# Antibody variants against an ABM domain-containing protein

The site on this ABM domain-containing protein from Actinomycetota poses a mixed chemical problem. Charged side chains lie alongside small hydrophobic patches and accessible backbone, so a binder has to cover the nonpolar surface while compensating polar groups for the water they lose.

Target sequence: MAELQVIARHTIAEGKENETLALYPMLAEASRAEPGNVAFEVYQQVGDPRRVMIYERYASRDAFDAHRETPHFKELVLGQIVPRLADRVVESFDVAD

Starting antibody Fv: VH: QVQLVQSGAEVKKPGASVKVSCKAFGYRSTDLFIHWVRQAPGQGLEWVGWIRLEYGKTNYAQKFQGRVTMTRDTSISTAYMELSRLRSDDTAVYYCARSFDDRGRLGIWGQGTMVTVSS VL: DIQMTQSPSSVSASVGDRVTIACRASESLDMHLNWYQQRPGKAPQLLIYAEETLKSGVPSRFSGSGSGTDFTLTINSLQPEDFATYYCQQGKSGPLTFGGGTKLEIK

Predicted structure:
Amino acid sequence: MAELQVIARHTIAEGKENETLALYPMLAEASRAEPGNVAFEVYQQVGDPRRVMIYERYASRDAFDAHRETPHFKELVLGQIVPRLADRVVESFDVAD
Amino acid sequence: QVQLVQSGAEVKKPGASVKVSCKAFGYRSTDLFIHWVRQAPGQGLEWVGWIRLEYGKTNYAQKFQGRVTMTRDTSISTAYMELSRLRSDDTAVYYCARSFDDRGRLGIWGQGTMVTVSS
Amino acid sequence: DIQMTQSPSSVSASVGDRVTIACRASESLDMHLNWYQQRPGKAPQLLIYAEETLKSGVPSRFSGSGSGTDFTLTINSLQPEDFATYYCQQGKSGPLTFGGGTKLEIK
Repeated sequence: MAELQVIARHTIAEGKENETLALYPMLAEASRAEPGNVAFEVYQQVGDPRRVMIYERYASRDAFDAHRETPHFKELVLGQIVPRLADRVVESFDVAD
Repeated sequence: QVQLVQSGAEVKKPGASVKVSCKAFGYRSTDLFIHWVRQAPGQGLEWVGWIRLEYGKTNYAQKFQGRVTMTRDTSISTAYMELSRLRSDDTAVYYCARSFDDRGRLGIWGQGTMVTVSS
Repeated sequence: DIQMTQSPSSVSASVGDRVTIACRASESLDMHLNWYQQRPGKAPQLLIYAEETLKSGVPSRFSGSGSGTDFTLTINSLQPEDFATYYCQQGKSGPLTFGGGTKLEIK
């Protein structure tokens, strides 16, 4: 099965930068502990504290589906981060061998 | 910019089915939820369910279980809602709306599709 | 199911007025409270999400406040385009539920 690369782009709502940024370390730690996760790396855009990109890699598309059903995805991403975002774009790409 | 464009108005008899389409323009995210919300004439808003466009997972309000089917065709960026065994109290405008999640921050709405059920 | 109660069901006001609309949930929402505006004959549009956060492009005369079970939408200095129906909506748990709406009419 091909690995899956995921790029998540977050634009944090104006004024919510600090409280939102504080949530990403916990998300990254929990996501990297998932059996099907290969990488979970969070980056902030230089010069724009509201722009965050998450580089994610999963062993398969099924592993990414499982990631989105985890308690930490539901509680941290959907329950806390997304409410503080002005925009969210998620793109996935099959990785060639 | 994501825009949602819905299919045209439908007139149906009781017992028939209707299938409403919702085409997304400017769509590039693979983790989107299309929610369906209806509004009977002069009434408030009622949630019908959602579909995740990428892999077709669905969740329906209990009231519609067994009568609603939500599907999608990712090749044309289109979601569908089919409601069967129509009754007169299904007469409503049916909206599709986009959210980042299953929690219903409905940031972009289609224009609505009027479905009229009458004998 | 989480029940959402809006009041008043309608309000008459003049351009320039300040209007408040109340929304009460049957249980605590933990930030999952949204407000929508629906102009006559149009689809609803998101105004406020996460209790108090204005959607991009929404005028600053709109504000949301409250937490837990009690929430308020405030419109300062009403404009002609603000005469519409307003809905609160909870996203904490399925099924998603909306308040009954508040129709804001020209006095």

All structures and effects on binding here come from computational prediction, not from measurement. Numbering runs sequentially along each chain and follows no antibody convention. Each step mutates the best design so far, called the reference, and is compared with it.

## Step 1: heavy-chain Asp31Arg

Judged against the reference, heavy-chain Asp31Arg is predicted to confer greatly diminished binding. Asp31, in CDR-H1, forms salt bridges with target Arg68 and Arg88 and rests against Val90. The variant cannot be placed reliably on the target, plausibly because the mutation brings a positive charge up to those arginines. Asp31 stays.

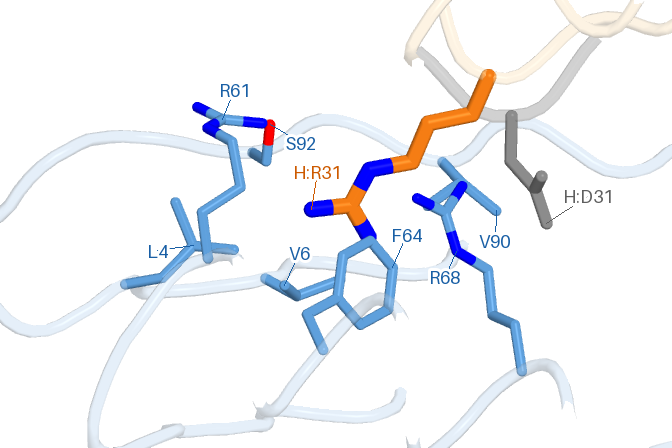
Heavy-chain Asp31Arg overlaid on the reference pose, with the old side chain in gray, the new one in orange and target residues, including Arg61, Arg68 and Val90, in blue. Each close-up shows one of several predicted models, with close polar atoms joined by dashes; the discussion ignores those that don't recur across predictions.

## Step 2: heavy-chain Tyr55Ile and Arg105Pro, light-chain Met31Ile

Heavy-chain Tyr55Ile and Arg105Pro with light-chain Met31Ile are expected to lower affinity sharply. In the reference, Tyr55 of CDR-H2 lies against target Asp65 and Arg68, Arg105 of CDR-H3 hydrogen-bonds to the backbone of target Val82 and Leu85, and Met31 of CDR-L1 touches target Arg84. No dependable complex emerges for the variant. Proline cannot donate those hydrogen bonds, but any of the mutations could contribute, and all are dropped.

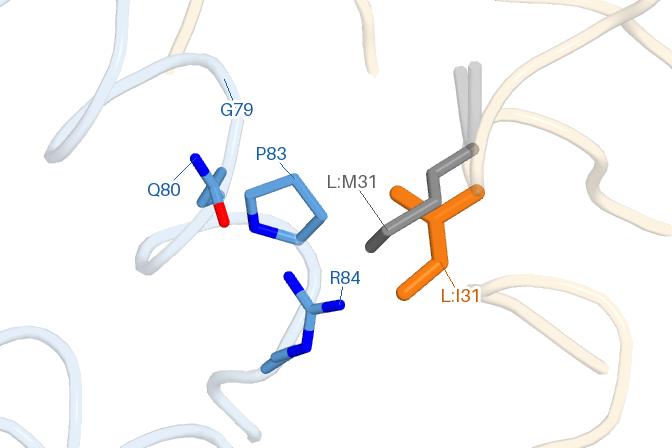
Light-chain Met31Ile beside target Gly79, Gln80, Pro83 and Arg84.

## Step 3: light-chain His32Phe

The light-chain His32Phe variant should bind about as well as the reference. This CDR-L1 residue keeps its contact with target Gly79 and, as phenylalanine, also reaches Pro83. Meanwhile, heavy-chain Arg52 loses its salt bridge to target Glu69, and heavy-chain Arg103 its hydrogen bond to the backbone of target Lys74. The changes may offset one another, and His32 remains.

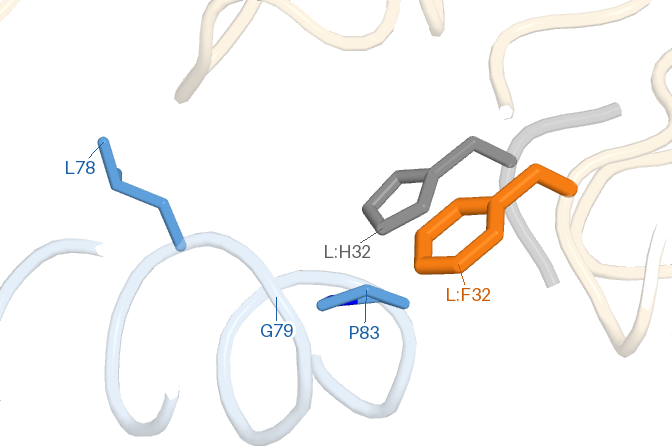
Light-chain His32Phe with target Leu78, Gly79 and Pro83.

## Step 4: heavy-chain Asp101Val

Relative to the reference, heavy-chain Asp101Val leaves the modelled association essentially unaltered. Asp101 in CDR-H3 sits against target Leu78, and valine extends the contact to Val82. A nonpolar side chain seems suited to that patch, but heavy-chain Phe100 gives up its own contact with Val82, and heavy-chain Arg52 and Lys57 lose their salt bridges to target Glu69. The reference is unchanged.

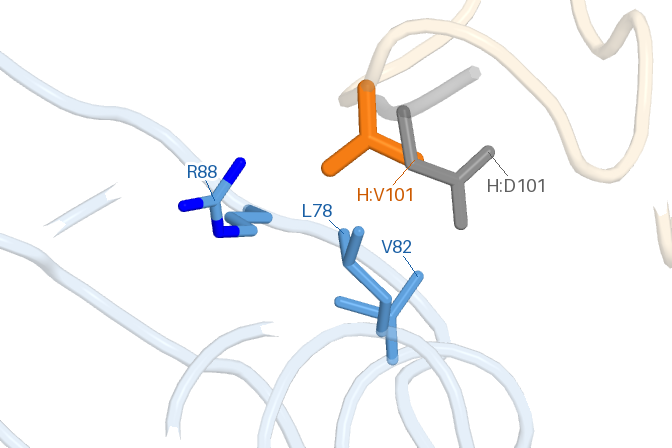
Heavy-chain Asp101Val near target Leu78, Val82 and Arg88.

## Step 5: heavy-chain Arg28Lys, Asp31Leu and Tyr55Ser

Following heavy-chain Arg28Lys, Asp31Leu and Tyr55Ser, the antibody is predicted to bind far less tightly. The original residues pair with target Glu91, pair with target Arg68 and Arg88, and cover target Asp65 and Arg68, respectively. The variant's position is too uncertain to assign new contacts. Losing the Asp31 charge is a plausible cause, consistent with step 1, though it is not isolated here. The combination is set aside.

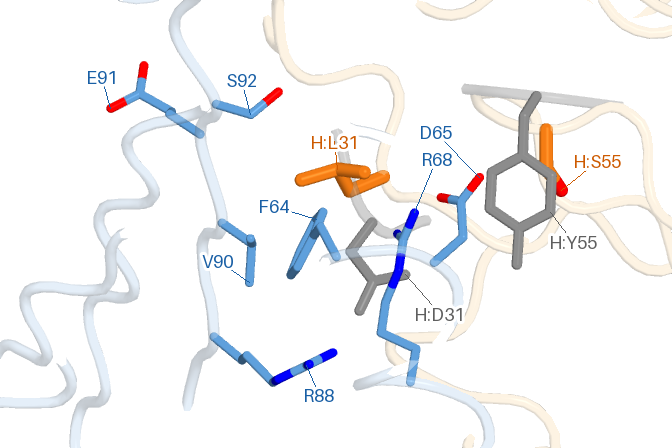
Heavy-chain Asp31Leu and Tyr55Ser overlaid on the reference pose, near target Asp65, Arg68, Arg88 and Val90.

## Step 6: heavy-chain Arg105Asp

Judged against the reference, heavy-chain Arg105Asp confers much weaker computed binding. Arginine donates hydrogen bonds to the backbone of target Val82 and Leu85. Aspartate would instead present negative charge to the carbonyl oxygens, which may explain why no convincing bound arrangement is found. Arg105 is retained.

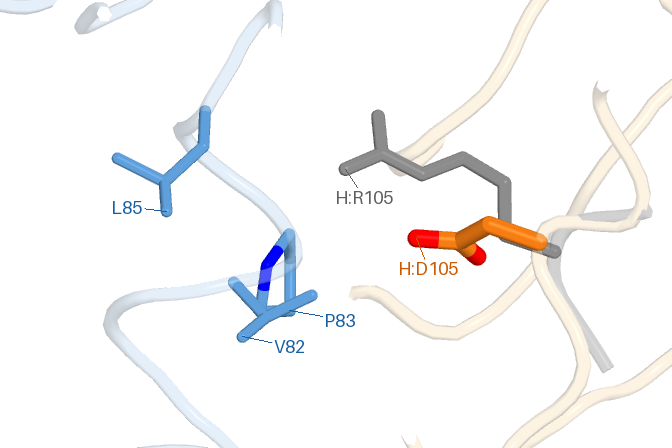
Heavy-chain Arg105Asp overlaid on the reference pose, with target Val82, Pro83 and Leu85.

## Step 7: heavy-chain Tyr55Ser

Heavy-chain Tyr55Ser on its own is expected to raise affinity. Tyrosine lies against target Asp65 and Arg68, whereas serine makes no persistent contact. Salt bridges also disappear, from heavy-chain Asp31 to target Arg88 and from heavy-chain Arg52 and Lys57 to target Glu69, so the contacts do not explain the gain. The result does suggest that the loss in step 5 involves the other mutations. This variant becomes the reference.

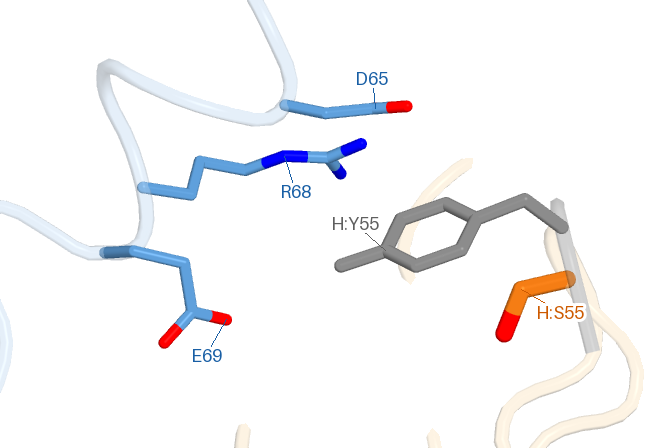
Heavy-chain Tyr55Ser beside target Asp65, Arg68 and Glu69.

## Step 8: heavy-chain Phe100Trp

The heavy-chain Phe100Trp variant should bind far more tightly than the reference. Both aromatics in this CDR-H3 position lie against target Val82, Asp87 and Arg88, with a hydrogen bond from their backbone to Arg88. The larger indole probably fills the same site more completely. Heavy-chain Arg105 also gains a hydrogen bond to the backbone of target Pro83, while heavy-chain Ser29 loses contact with target Val89. Trp100 is carried forward.

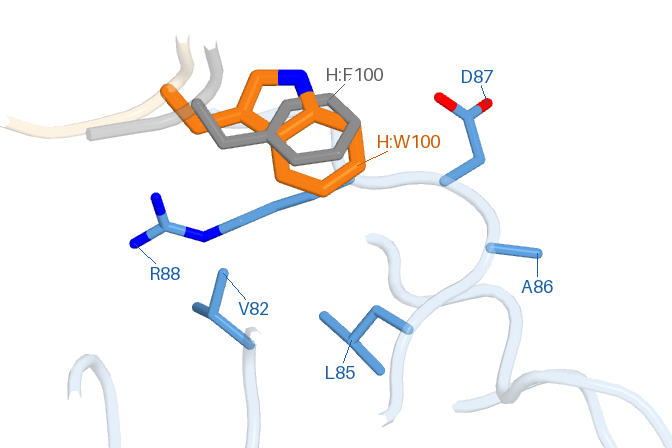
Heavy-chain Phe100Trp among target Val82, Leu85, Ala86, Asp87 and Arg88.

## Step 9: heavy-chain Arg28Lys, Trp100Tyr and Arg105Lys

Relative to the reference, heavy-chain Arg28Lys, Trp100Tyr and Arg105Lys greatly weaken the predicted association. Lys28 only grazes target Glu91, losing arginine's salt bridge and its contact with Val89. Tyr100 adds a hydrogen bond to target Asp87 but no longer reaches Val82. Lys105 keeps the bonds to the backbone of target Val82 and Leu85 but loses the one to Pro83. Each seemingly conservative exchange thus gives something up, although their shares cannot be separated. None is kept.

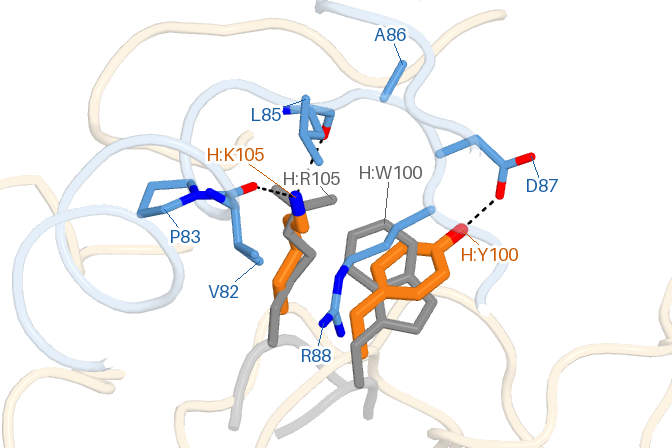
Heavy-chain Trp100Tyr and Arg105Lys with target Val82, Pro83, Leu85, Asp87 and Arg88.

## Step 10: heavy-chain Asp101Val, light-chain Met31Leu and Lys92Tyr

Following heavy-chain Asp101Val with light-chain Met31Leu and Lys92Tyr, the antibody is predicted to bind more tightly. Val101 still meets target Leu78, Leu31 keeps methionine's contacts with target Pro83 and Arg84, and position 92 in CDR-L3 has no stable contact in either form.

Elsewhere, heavy-chain Trp100 gains contact with target Leu85 and heavy-chain Thr30 with target Glu91, while light-chain Tyr49 loses a hydrogen bond to the Leu85 backbone. Better overall packing may be responsible. Asp101Val alone is neutral in the earlier background of step 4, and no single mutation can be credited. All three enter the reference.

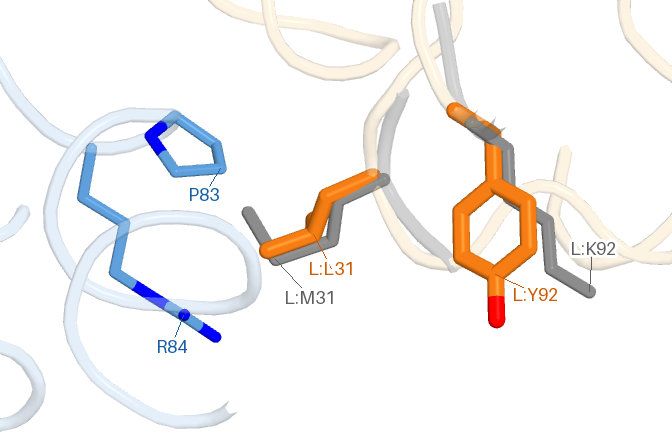
Light-chain Met31Leu and Lys92Tyr, with target Pro83 and Arg84.

## Step 11: heavy-chain Arg28Tyr

Judged against the reference, heavy-chain Arg28Tyr is predicted to confer severely diminished binding. Tyrosine preserves this CDR-H1 position's contact with target Val89 but loses the salt bridge to Glu91. Heavy-chain Thr30 also loses a hydrogen bond to target Ser92, and heavy-chain Trp100 its contact with target Leu85. The ion pair appears to outweigh the cost of placing arginine near target Arg9. Arg28 stays.

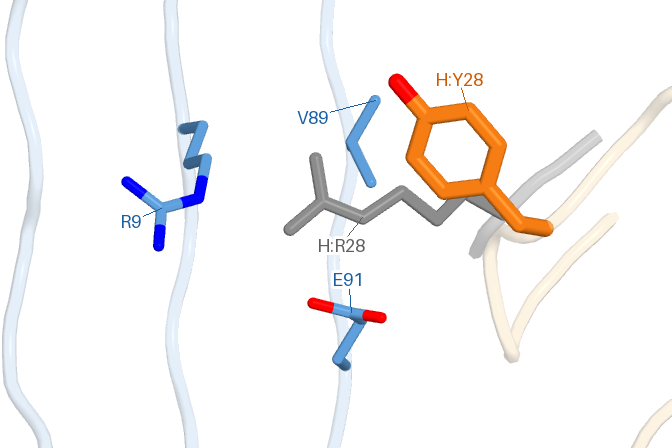
Heavy-chain Arg28Tyr near target Arg9, Val89 and Glu91.

## Step 12: heavy-chain Arg103Lys

Heavy-chain Arg103Lys is expected to leave affinity about intact. In this reference, Arg103 of CDR-H3 merely brushes target Leu78, and lysine makes no lasting contact. With the charge preserved, there seems little to gain or lose. The mutation is not adopted.

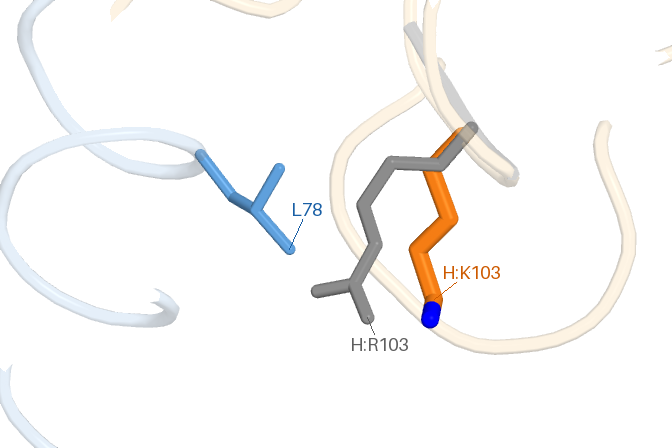
Heavy-chain Arg103Lys with target Leu78.

## Step 13: heavy-chain Asp102Trp

The heavy-chain Asp102Trp variant should bind less tightly than the reference. Tryptophan turns a glancing CDR-H3 contact with target Leu78 into real packing, but heavy-chain Thr30 loses a hydrogen bond to the backbone of target Val90. The added bulk may shift the antibody enough to disturb that contact. Asp102 remains.

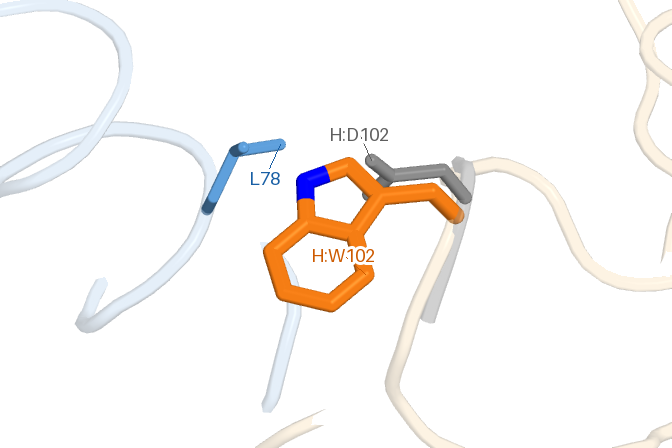
Heavy-chain Asp102Trp beside target Leu78.

## Step 14: heavy-chain Glu54Gln

Relative to the reference, heavy-chain Glu54Gln weakens the modelled association. Glu54 in CDR-H2 forms salt bridges with Arg61 and Arg68 on the target's helical surface, whereas glutamine only skims Arg61. Since the side chains are nearly the same size, the negative charge is probably what counts, even with target Asp65 close by. Glu54 is retained.

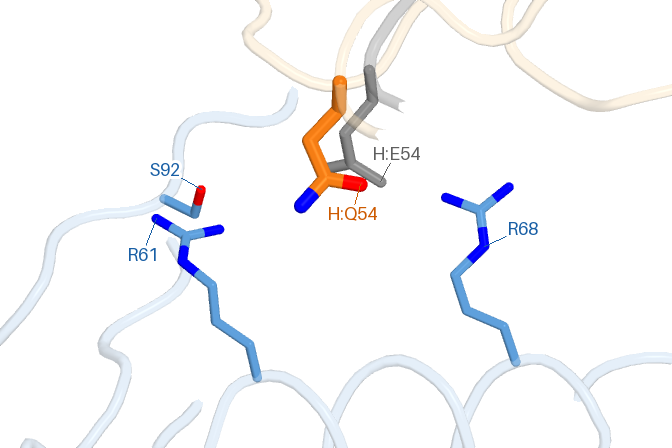
Heavy-chain Glu54Gln with target Arg61, Arg68 and Ser92.

## Step 15: heavy-chain Arg105Met

Following heavy-chain Arg105Met, the antibody is expected to bind far less tightly. Methionine is long and flexible but cannot replace the hydrogen bonds to the backbone of target Val82 and Leu85, and the variant has no well-defined placement. Together with step 6, this suggests that losing the guanidinium group is costly even when no negative charge is introduced. The reference stands.

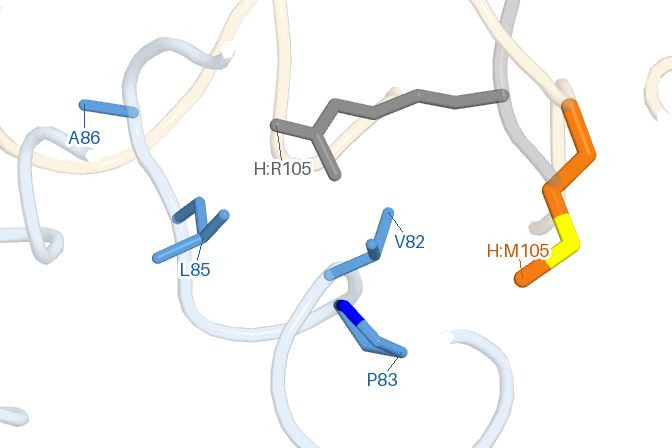
Heavy-chain Arg105Met near target Val82, Pro83, Leu85 and Ala86.

## Step 16: heavy-chain Arg103Ile and Arg105His, light-chain Glu51Thr

Judged against the reference, heavy-chain Arg103Ile and Arg105His with light-chain Glu51Thr confer much poorer predicted binding. None of the new residues holds a contact with the target. Arg103 is marginal beforehand and Glu51 in CDR-L2 is unengaged, so losing the Arg105 bonds to target Val82 and Leu85 is the likeliest cause, though not isolated here. All three are discarded.

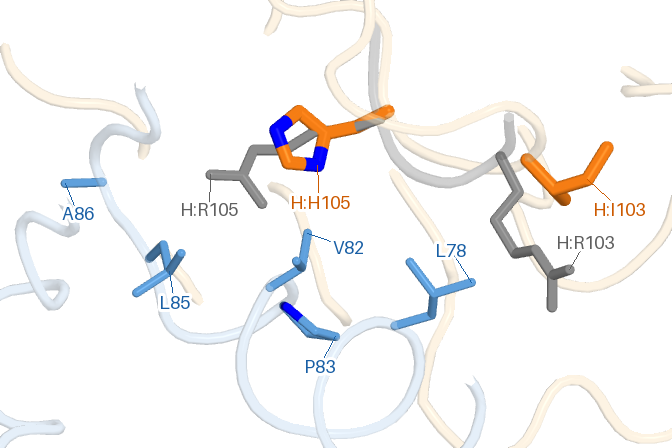
Heavy-chain Arg105His and Arg103Ile with target Leu78, Val82, Pro83 and Leu85.

## Step 17: light-chain Glu52Tyr

Light-chain Glu52Tyr is expected to lower affinity. Glu52 in CDR-L2 forms a salt bridge with target Lys16. Tyrosine lies along that lysine and hydrogen-bonds to it, which apparently does not make up for the charge pairing. Heavy-chain Thr30 also loses contact with target Glu91. Glu52 stays.

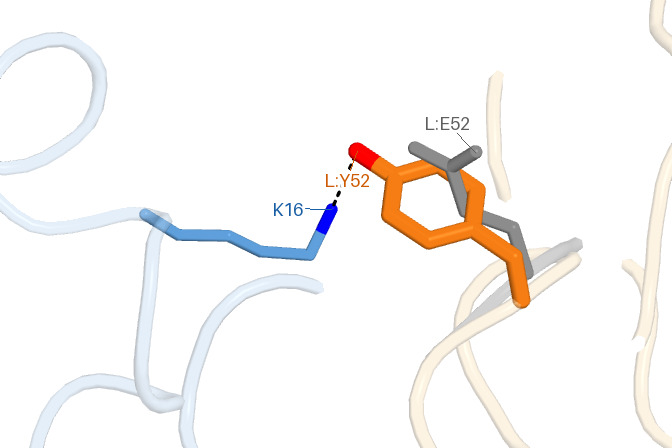
Light-chain Glu52Tyr beside target Lys16.

## The final design and what the target asks of a binder

The best design is the step 10 variant, which is predicted to bind far better than the start and has a confidently modelled interface. It carries heavy-chain Tyr55Ser, Phe100Trp and Asp101Val with light-chain Met31Leu and Lys92Tyr.

Final sequence: VH: QVQLVQSGAEVKKPGASVKVSCKAFGYRSTDLFIHWVRQAPGQGLEWVGWIRLESGKTNYAQKFQGRVTMTRDTSISTAYMELSRLRSDDTAVYYCARSWVDRGRLGIWGQGTMVTVSS VL: DIQMTQSPSSVSASVGDRVTIACRASESLDLHLNWYQQRPGKAPQLLIYAEETLKSGVPSRFSGSGSGTDFTLTINSLQPEDFATYYCQQGYSGPLTFGGGTKLEIK

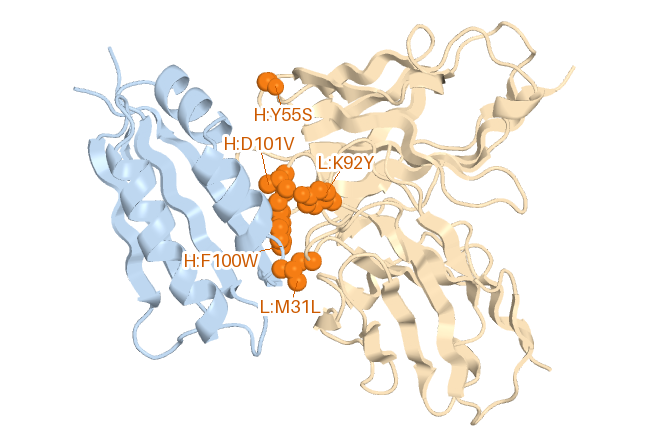
The final complex, with the target in pale blue, the antibody in pale orange and side chains that differ from the start as orange spheres.

The predictions favor a CDR-H3 that grips the target from Val82 to Arg88, with tryptophan at heavy-chain 100 for packing and arginine at heavy-chain 105 for hydrogen bonds to the backbone. Around this core they favor complementary charges: heavy-chain Arg28 against target Glu91, heavy-chain Asp31 against target Arg68, heavy-chain Glu54 against target Arg61 and Arg68, and light-chain Glu52 against target Lys16. Heavy-chain Ser29 and Thr30 hydrogen-bond to the target strand at Val90, although neither is varied here.

Serine is preferred to tyrosine at heavy-chain 55. Aliphatic residues are accommodated at heavy-chain 101 and light-chain 31, as are lysine at heavy-chain 103 and phenylalanine at light-chain 32. The predictions disfavor replacing heavy-chain Arg105, neutralizing or reversing the paired charges above, and placing tryptophan at heavy-chain 102, where extra local packing comes with weaker computed binding overall.